# Mutations in a helical minibinder against a Nocardiaceae HMA domain

The target was a heavy-metal-associated (HMA) domain-containing protein from Nocardiaceae, and the sequence used may represent one domain of it. The binder was an 84-residue helical miniprotein. All structures and outcomes described here were computed from models of the binding interface, and none was measured.

Target sequence: MPSWSLRVDGLHCRSCVDTVIDEISEIPEVRSVTVELKSGESSVVLVDATEHIADAVVQAALHEGGTFDIVGGPPA

Starting binder sequence: SSEEEIVRFFEEVLENLERASVEAAKARDKERLERLMSEIREYLKELDELIKVAEGEFKEELIELDDPYHSLLRLVKRMKRRLN

This is the structural model for those sequences.
Amino acid sequence: MPSWSLRVDGLHCRSCVDTVIDEISEIPEVRSVTVELKSGESSVVLVDATEHIADAVVQAALHEGGTFDIVGGPPA
Amino acid sequence: SSEEEIVRFFEEVLENLERASVEAAKARDKERLERLMSEIREYLKELDELIKVAEGEFKEELIELDDPYHSLLRLVKRMKRRLN
């Protein structure tokens, strides 16, 4: 099962982390999401899923929860 | 100061949104809950833009406000789902 990481901007707090986990976890293929919150820079989001998920799909999910942008990802 | 006024503004908006969310949930008003989610997202966008340019204590106060706004968004989303 593929596992990969993304760098994501906009996370400032624990509720931001919980929101990100919730929104990505709603993607059917996603098994788990882990976030390493980093103040002042992009945070690391580790996704474990039954298959790899395109950045555009993850970005759309993130936008349901707030202003969270994948670094180097699809334009908003 | 205008910075204190901005923080007070976001605090008052949060209180109003919390109250409106409780009332919409009590009324089982799914459409109003959806509109509230959109409104909360727009305030989060404004807050995030301010955080990007803010400094010092003002920035810290804005970041502290980010948390209850996200918490409210997640709560409203849950309340809307329970109406299905």

The site on the target comprised a loop carrying His12 and Cys13, the following helix from Arg14 to Glu26, and a neighboring segment from Glu64 to Phe68. The binder's third helix ran along the target helix, while its second helix reached target His12, Glu64 and Thr67. In each round, mutations were made in the parent sequence, meaning the best design up to that point, and the variant was compared with it.

## The center of the site and the His12 loop

In round 1, mutation of binder histidine 70 to glutamate reduced predicted binding. His70, on the third helix, had rested against target Ser15, Cys16 and Phe68, whereas the variant could not be placed reliably on the target. A flexible, negatively charged side chain was probably a poor substitute for a ring in this partly nonpolar setting. The mutation was discarded.

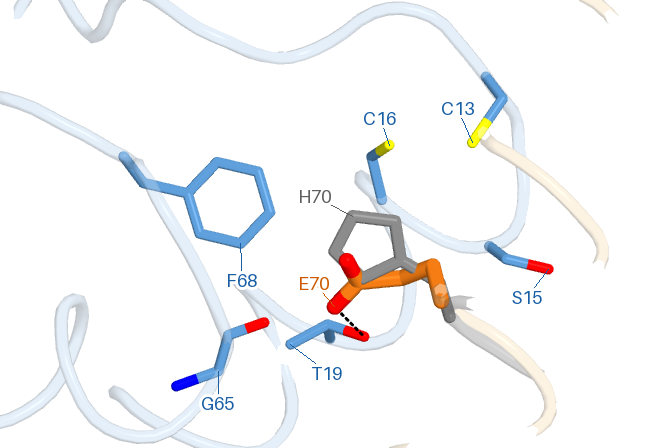
Binder histidine 70 to glutamate near target Ser15, Cys16 and Phe68, with the old side chain in gray, the new one in orange and target residues in blue. Dashes in these pictures mark polar contacts in a single prediction; some don't hold up in repeat predictions, and the text doesn't count them.

Round 2 changed isoleucine 51 to tyrosine and left predicted binding essentially unchanged. Both side chains extended from the second helix to lie against target His12, so the aromatic ring appeared only to replace an existing contact. The starting design remained the parent sequence.

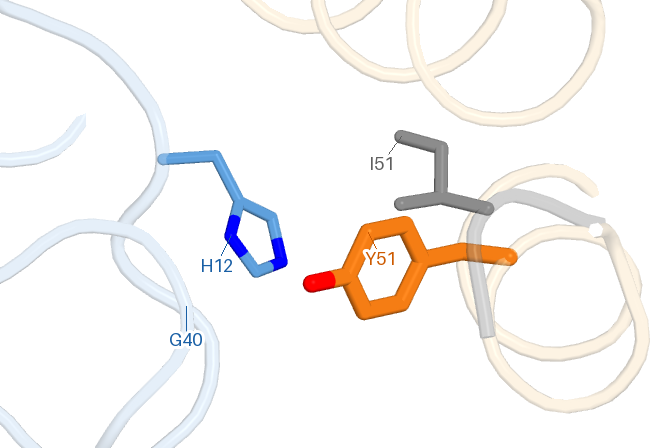
Isoleucine 51 to tyrosine, with target His12 and Gly40.

Round 3 combined isoleucine 51 to tyrosine with aspartate 66 to isoleucine, and predicted binding improved greatly. Tyr51 again met target His12, and position 66 on the third helix only grazed target His12, Cys13 and Cys16, before and after. Elsewhere, binder Lys45 gained contact with target Thr67, and the backbone of binder Asp67 formed a hydrogen bond to target Ser15.

Since the tyrosine alone had been neutral, the gain required Ile66, either by itself or in cooperation with Tyr51. Removing a charge that would be partly shielded from water beside the cysteines may have let the helix settle better. Both mutations entered the parent sequence.

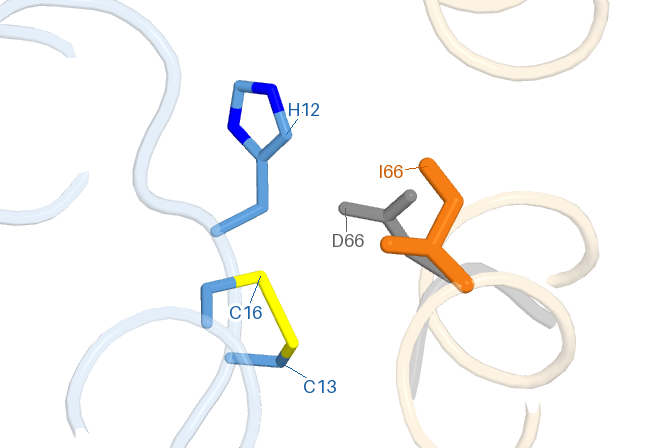
Aspartate 66 to isoleucine, with target His12, Cys13 and Cys16.

In round 4, isoleucine 63 to arginine was predicted to be harmful. The arginine, on the third helix, still touched target His12, although binder Lys45 lost its contact with target Thr67. A long, charged side chain may have supported the histidine ring less well than a compact hydrophobic one. Ile63 was retained.

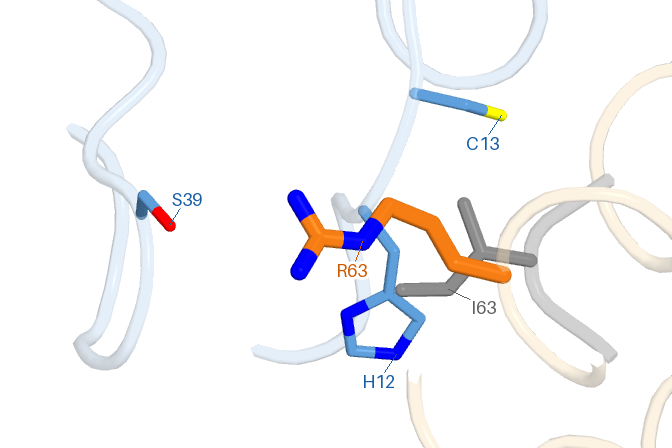
Isoleucine 63 to arginine, with target His12, Cys13 and Ser39.

## The acidic helix and the flanks of the site

Round 5 mutated lysine 77 to aspartate, which sharply reduced predicted binding. Lys77 had formed salt bridges from the third helix to target Glu23 and Glu26, while the aspartate found no lasting partner. The salt bridge from binder Arg41 to target Glu64 and the contact from binder Lys45 to target Thr67 also disappeared. The charge reversal most likely turned attraction to this acidic patch into repulsion, and it was rejected.

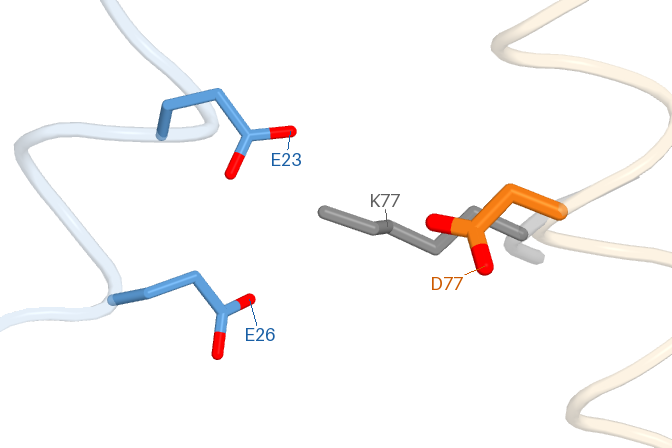
Lysine 77 to aspartate, with target Glu23 and Glu26.

The round 6 variant, carrying aspartate 48 to glycine and isoleucine 66 to threonine, underperformed the parent sequence in silico. Asp48, on the second helix, had hydrogen-bonded to target Thr67, which glycine did not engage. Thr66 brushed only target Cys16, and both contacts gained in round 3 were lost. Glycine tends to loosen helices and threonine is more polar than isoleucine, so either could have contributed. Neither was kept.

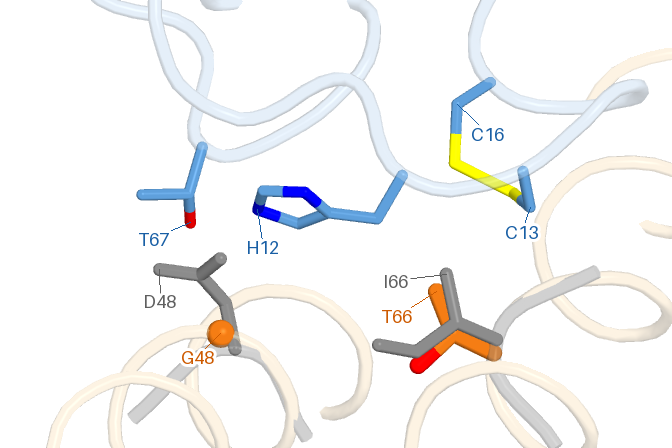
Aspartate 48 to glycine and isoleucine 66 to threonine, with target His12, Cys13, Cys16 and Thr67.

Round 7 paired isoleucine 40 to valine with tyrosine 51 to isoleucine, giving a design much less likely to bind, by the model. Position 40, on the second helix, had no persistent contact with the target in either form. Ile51 still lay against target His12, while binder Lys45 left target Thr67. These small differences did not explain so large a decline, and the parent sequence was unchanged.

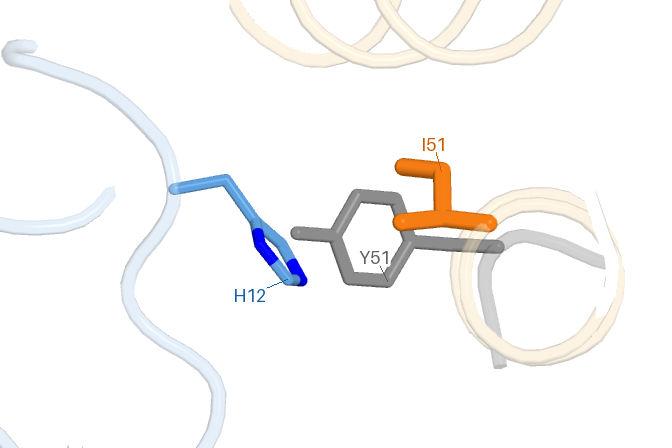
Tyrosine 51 to isoleucine, with target His12.

In round 8, lysine 45 to alanine together with isoleucine 66 to valine was predicted to be very harmful. Alanine, on the second helix, hardly reached target Thr67, where the lysine had packed. Val66 remained at the edge of target Cys13 and Cys16 but fell short of His12. Both mutations shortened side chains and may have left the surfaces less well matched, though their effects could not be separated. Both were dropped.

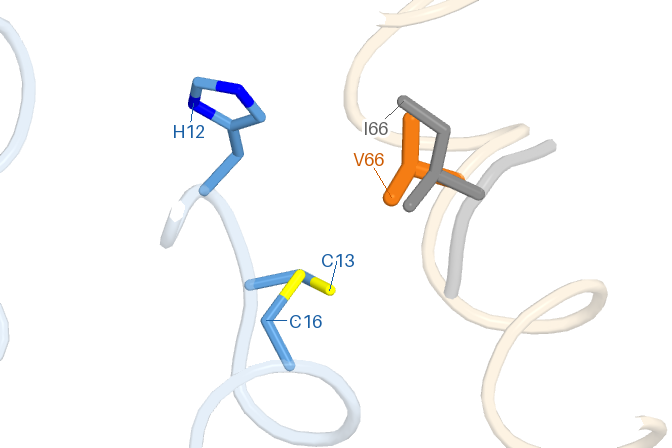
Isoleucine 66 to valine, with target His12, Cys13 and Cys16.

Round 9 introduced glutamate 18 to lysine and tyrosine 51 to isoleucine, and predicted binding fell steeply. Binder position 18, on the first helix, did not engage the target with either charge. Ile51 kept contact with target His12, but the backbone hydrogen bond from binder Asp67 to target Ser15 was lost, and the variant was set aside. The reversion shared by rounds 7 and 9 suggested that Tyr51 mattered once Ile66 was present, although a second mutation accompanied it each time.

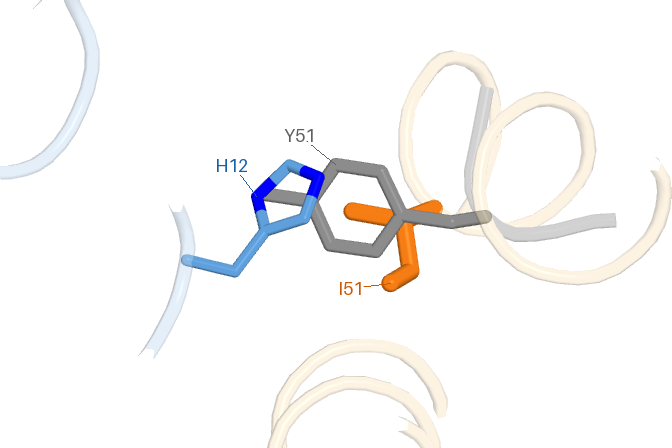
Tyrosine 51 to isoleucine, beside target His12.

In round 10, leucine 73 to alanine improved predicted binding. Leu73 had pressed from the third helix against target Gly65, whereas alanine made no stable contact. Binder Arg41 also lost its salt bridge to target Glu64, and binder Lys45 no longer met target Thr67, implying that both interactions were dispensable. The contacts did not account for the gain, but the bulky leucine may have hindered close approach elsewhere. Ala73 joined the parent sequence.

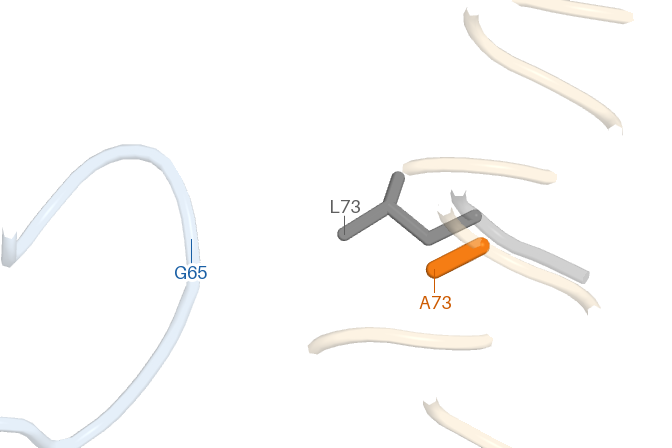
Leucine 73 to alanine, with target Gly65.

## The helices around the His12 loop and Ser15

Round 11, tyrosine 51 to proline, made binding far less likely, by the model. Tyr51 had packed against target His12, and no dependable binding arrangement emerged with proline. Lacking a backbone amide hydrogen, proline probably distorted the second helix in addition to removing the aromatic ring. Tyr51 stayed.

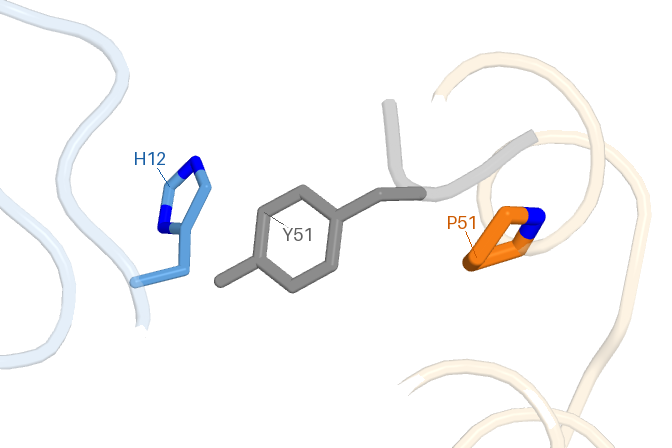
Tyrosine 51 to proline, with target His12.

In round 12, leucine 62 to isoleucine was predicted to be harmless but offered no benefit. Neither residue at this third-helix position held a contact with the target, consistent with a neutral exchange of similar hydrophobic side chains. The mutation was not adopted in this round.

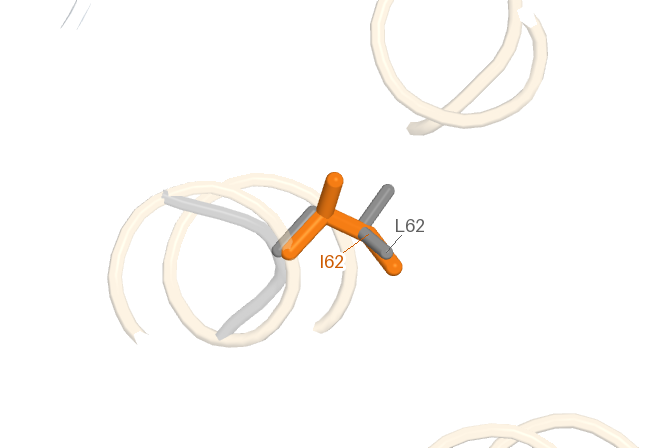
Leucine 62 to isoleucine, with no target residue near enough to be drawn.

Round 13 combined leucine 62 to isoleucine with proline 68 to alanine, and the variant outperformed the parent sequence in silico. Neither position engaged the target before or after, and binder Arg41 lost a hydrogen bond to the backbone of target Glu64. Because Ile62 alone had been neutral, Ala68 was the likelier source of the gain, at least alongside Ile62. Replacing proline may have regularized the third helix between binder Asp67 and His70. Both mutations were carried forward.

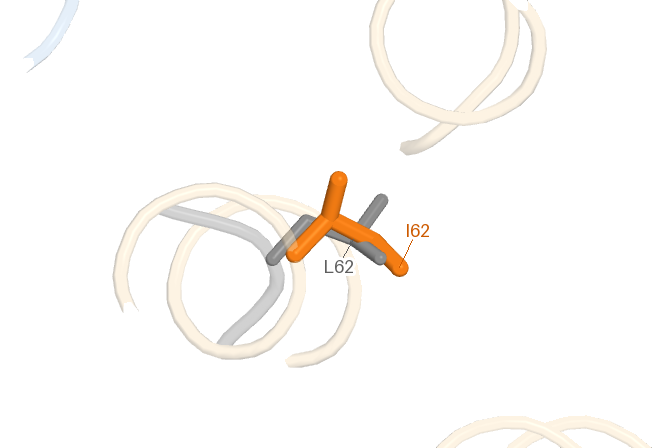
Leucine 62 to isoleucine, which had no target residue within drawing range.

In round 14, isoleucine 63 to methionine reduced predicted binding. Methionine retained contact with target His12 and also reached Cys13, and binder Arg41 regained its hydrogen bond to target Glu64. However, binder Tyr51 lost a hydrogen bond that it made to target His12 in the parent sequence. As with arginine, a longer and more flexible side chain seemed to fit less well beside the histidine, so Ile63 was kept.

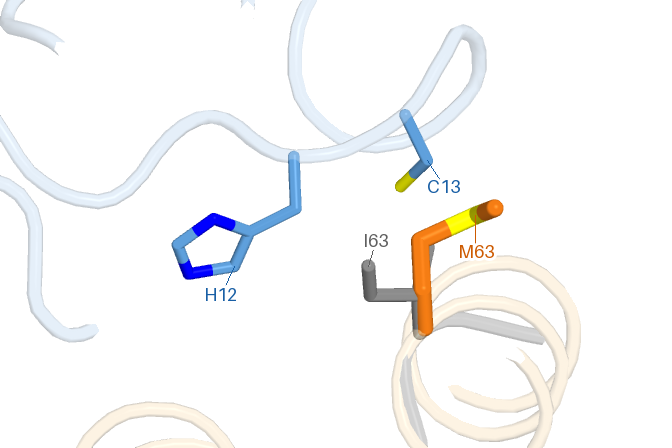
Isoleucine 63 to methionine, with target His12 and Cys13.

Round 15 changed isoleucine 66 to leucine and aspartate 67 to glutamate, and predicted binding was greatly reduced. Leu66 packed directly on target His12, while the Tyr51 hydrogen bond to that residue disappeared. Binder Asp67 had lain against target Cys13 and hydrogen-bonded to the side chain and backbone of Ser15. Glu67 preserved these interactions and reached the backbone of target Arg14, and binder Ser71 gained a hydrogen bond to Ser15, but the bond from the backbone of position 67 was lost. The added contacts may have come at the cost of a shifted fit, which could not be assigned to either mutation. The pair was rejected.

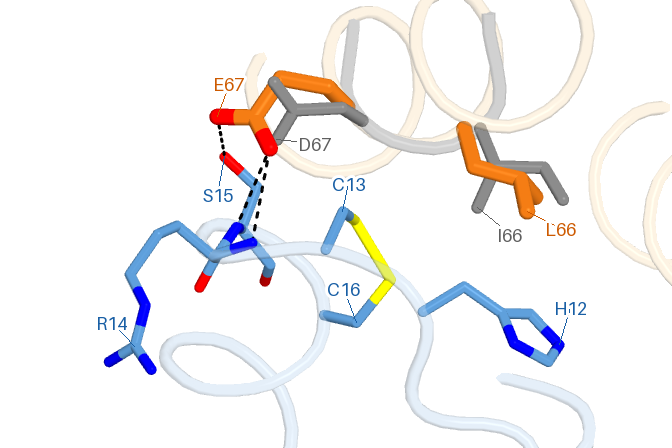
Isoleucine 66 to leucine and aspartate 67 to glutamate, with target His12, Cys13, Arg14, Ser15 and Cys16.

In round 16, aspartate 67 to tryptophan with arginine 74 to lysine underperformed by a wide margin in silico. Binder Asp67 had anchored target Ser15, and Arg74 had formed salt bridges to target Asp18 and Asp22, but the variant had no reliable placement on the target. Tryptophan could have crowded a small polar site, and lysine may have spanned the aspartates less well than arginine's broad guanidinium group. Neither was tested alone, and neither was retained.

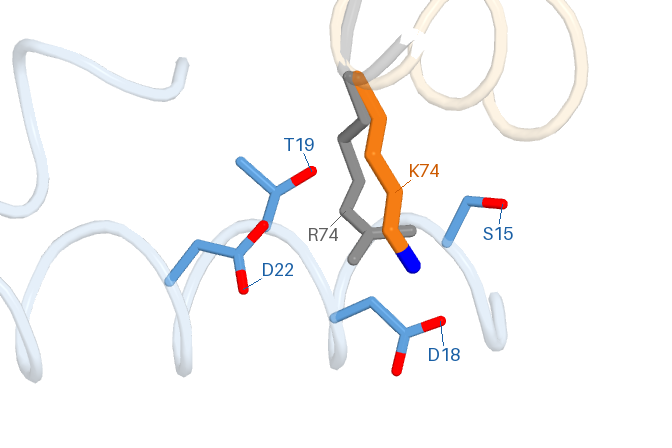
Arginine 74 to lysine, with the variant overlaid on the parent's pose and target Ser15, Asp18, Thr19 and Asp22 drawn.

## The interface as a whole

The best design came from round 13 and differed from the start by Tyr51, Ile62, Ile66, Ala68 and Ala73. Its interface was modelled with confidence, and its predicted binding was much improved over that of the starting design.

Final binder sequence: SSEEEIVRFFEEVLENLERASVEAAKARDKERLERLMSEIREYLKELDELYKVAEGEFKEEIIELIDAYHSLARLVKRMKRRLN

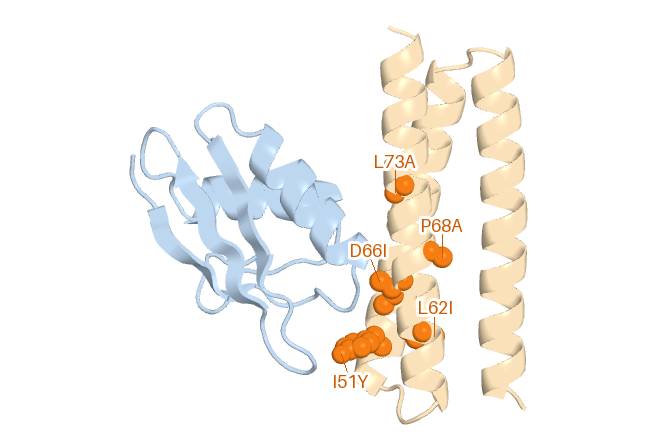
The final complex, with the target in pale blue, the binder in pale orange and side chains that differ from the start as orange spheres.

At the target's His12 loop, the predictions favored binder Tyr51 for packing and hydrogen bonding, compact Ile63, and Ile66 in place of a charge near the cysteines. At the center, they favored short, polar Asp67 against target Ser15 and the His70 ring against target Ser15, Cys16, Thr19 and Phe68. Along the acidic helix, the preferred design offered positive side chains: Arg74 to target Asp18 and Asp22, Lys77 to Glu23 and Glu26, and Arg81 to Glu26. Binder Asp48 held the flank at target Thr67, although positions 48, 66, 67 and 74 were never varied alone and Arg81 was not varied at all.

The predictions also favored a small residue at binder position 73, opposite target Gly65, and alanine over proline at position 68. They argued against acidic residues at positions 70 and 77, long side chains at position 63 and proline at position 51, and they did not reward extra contacts when the fit around target His12 was disturbed.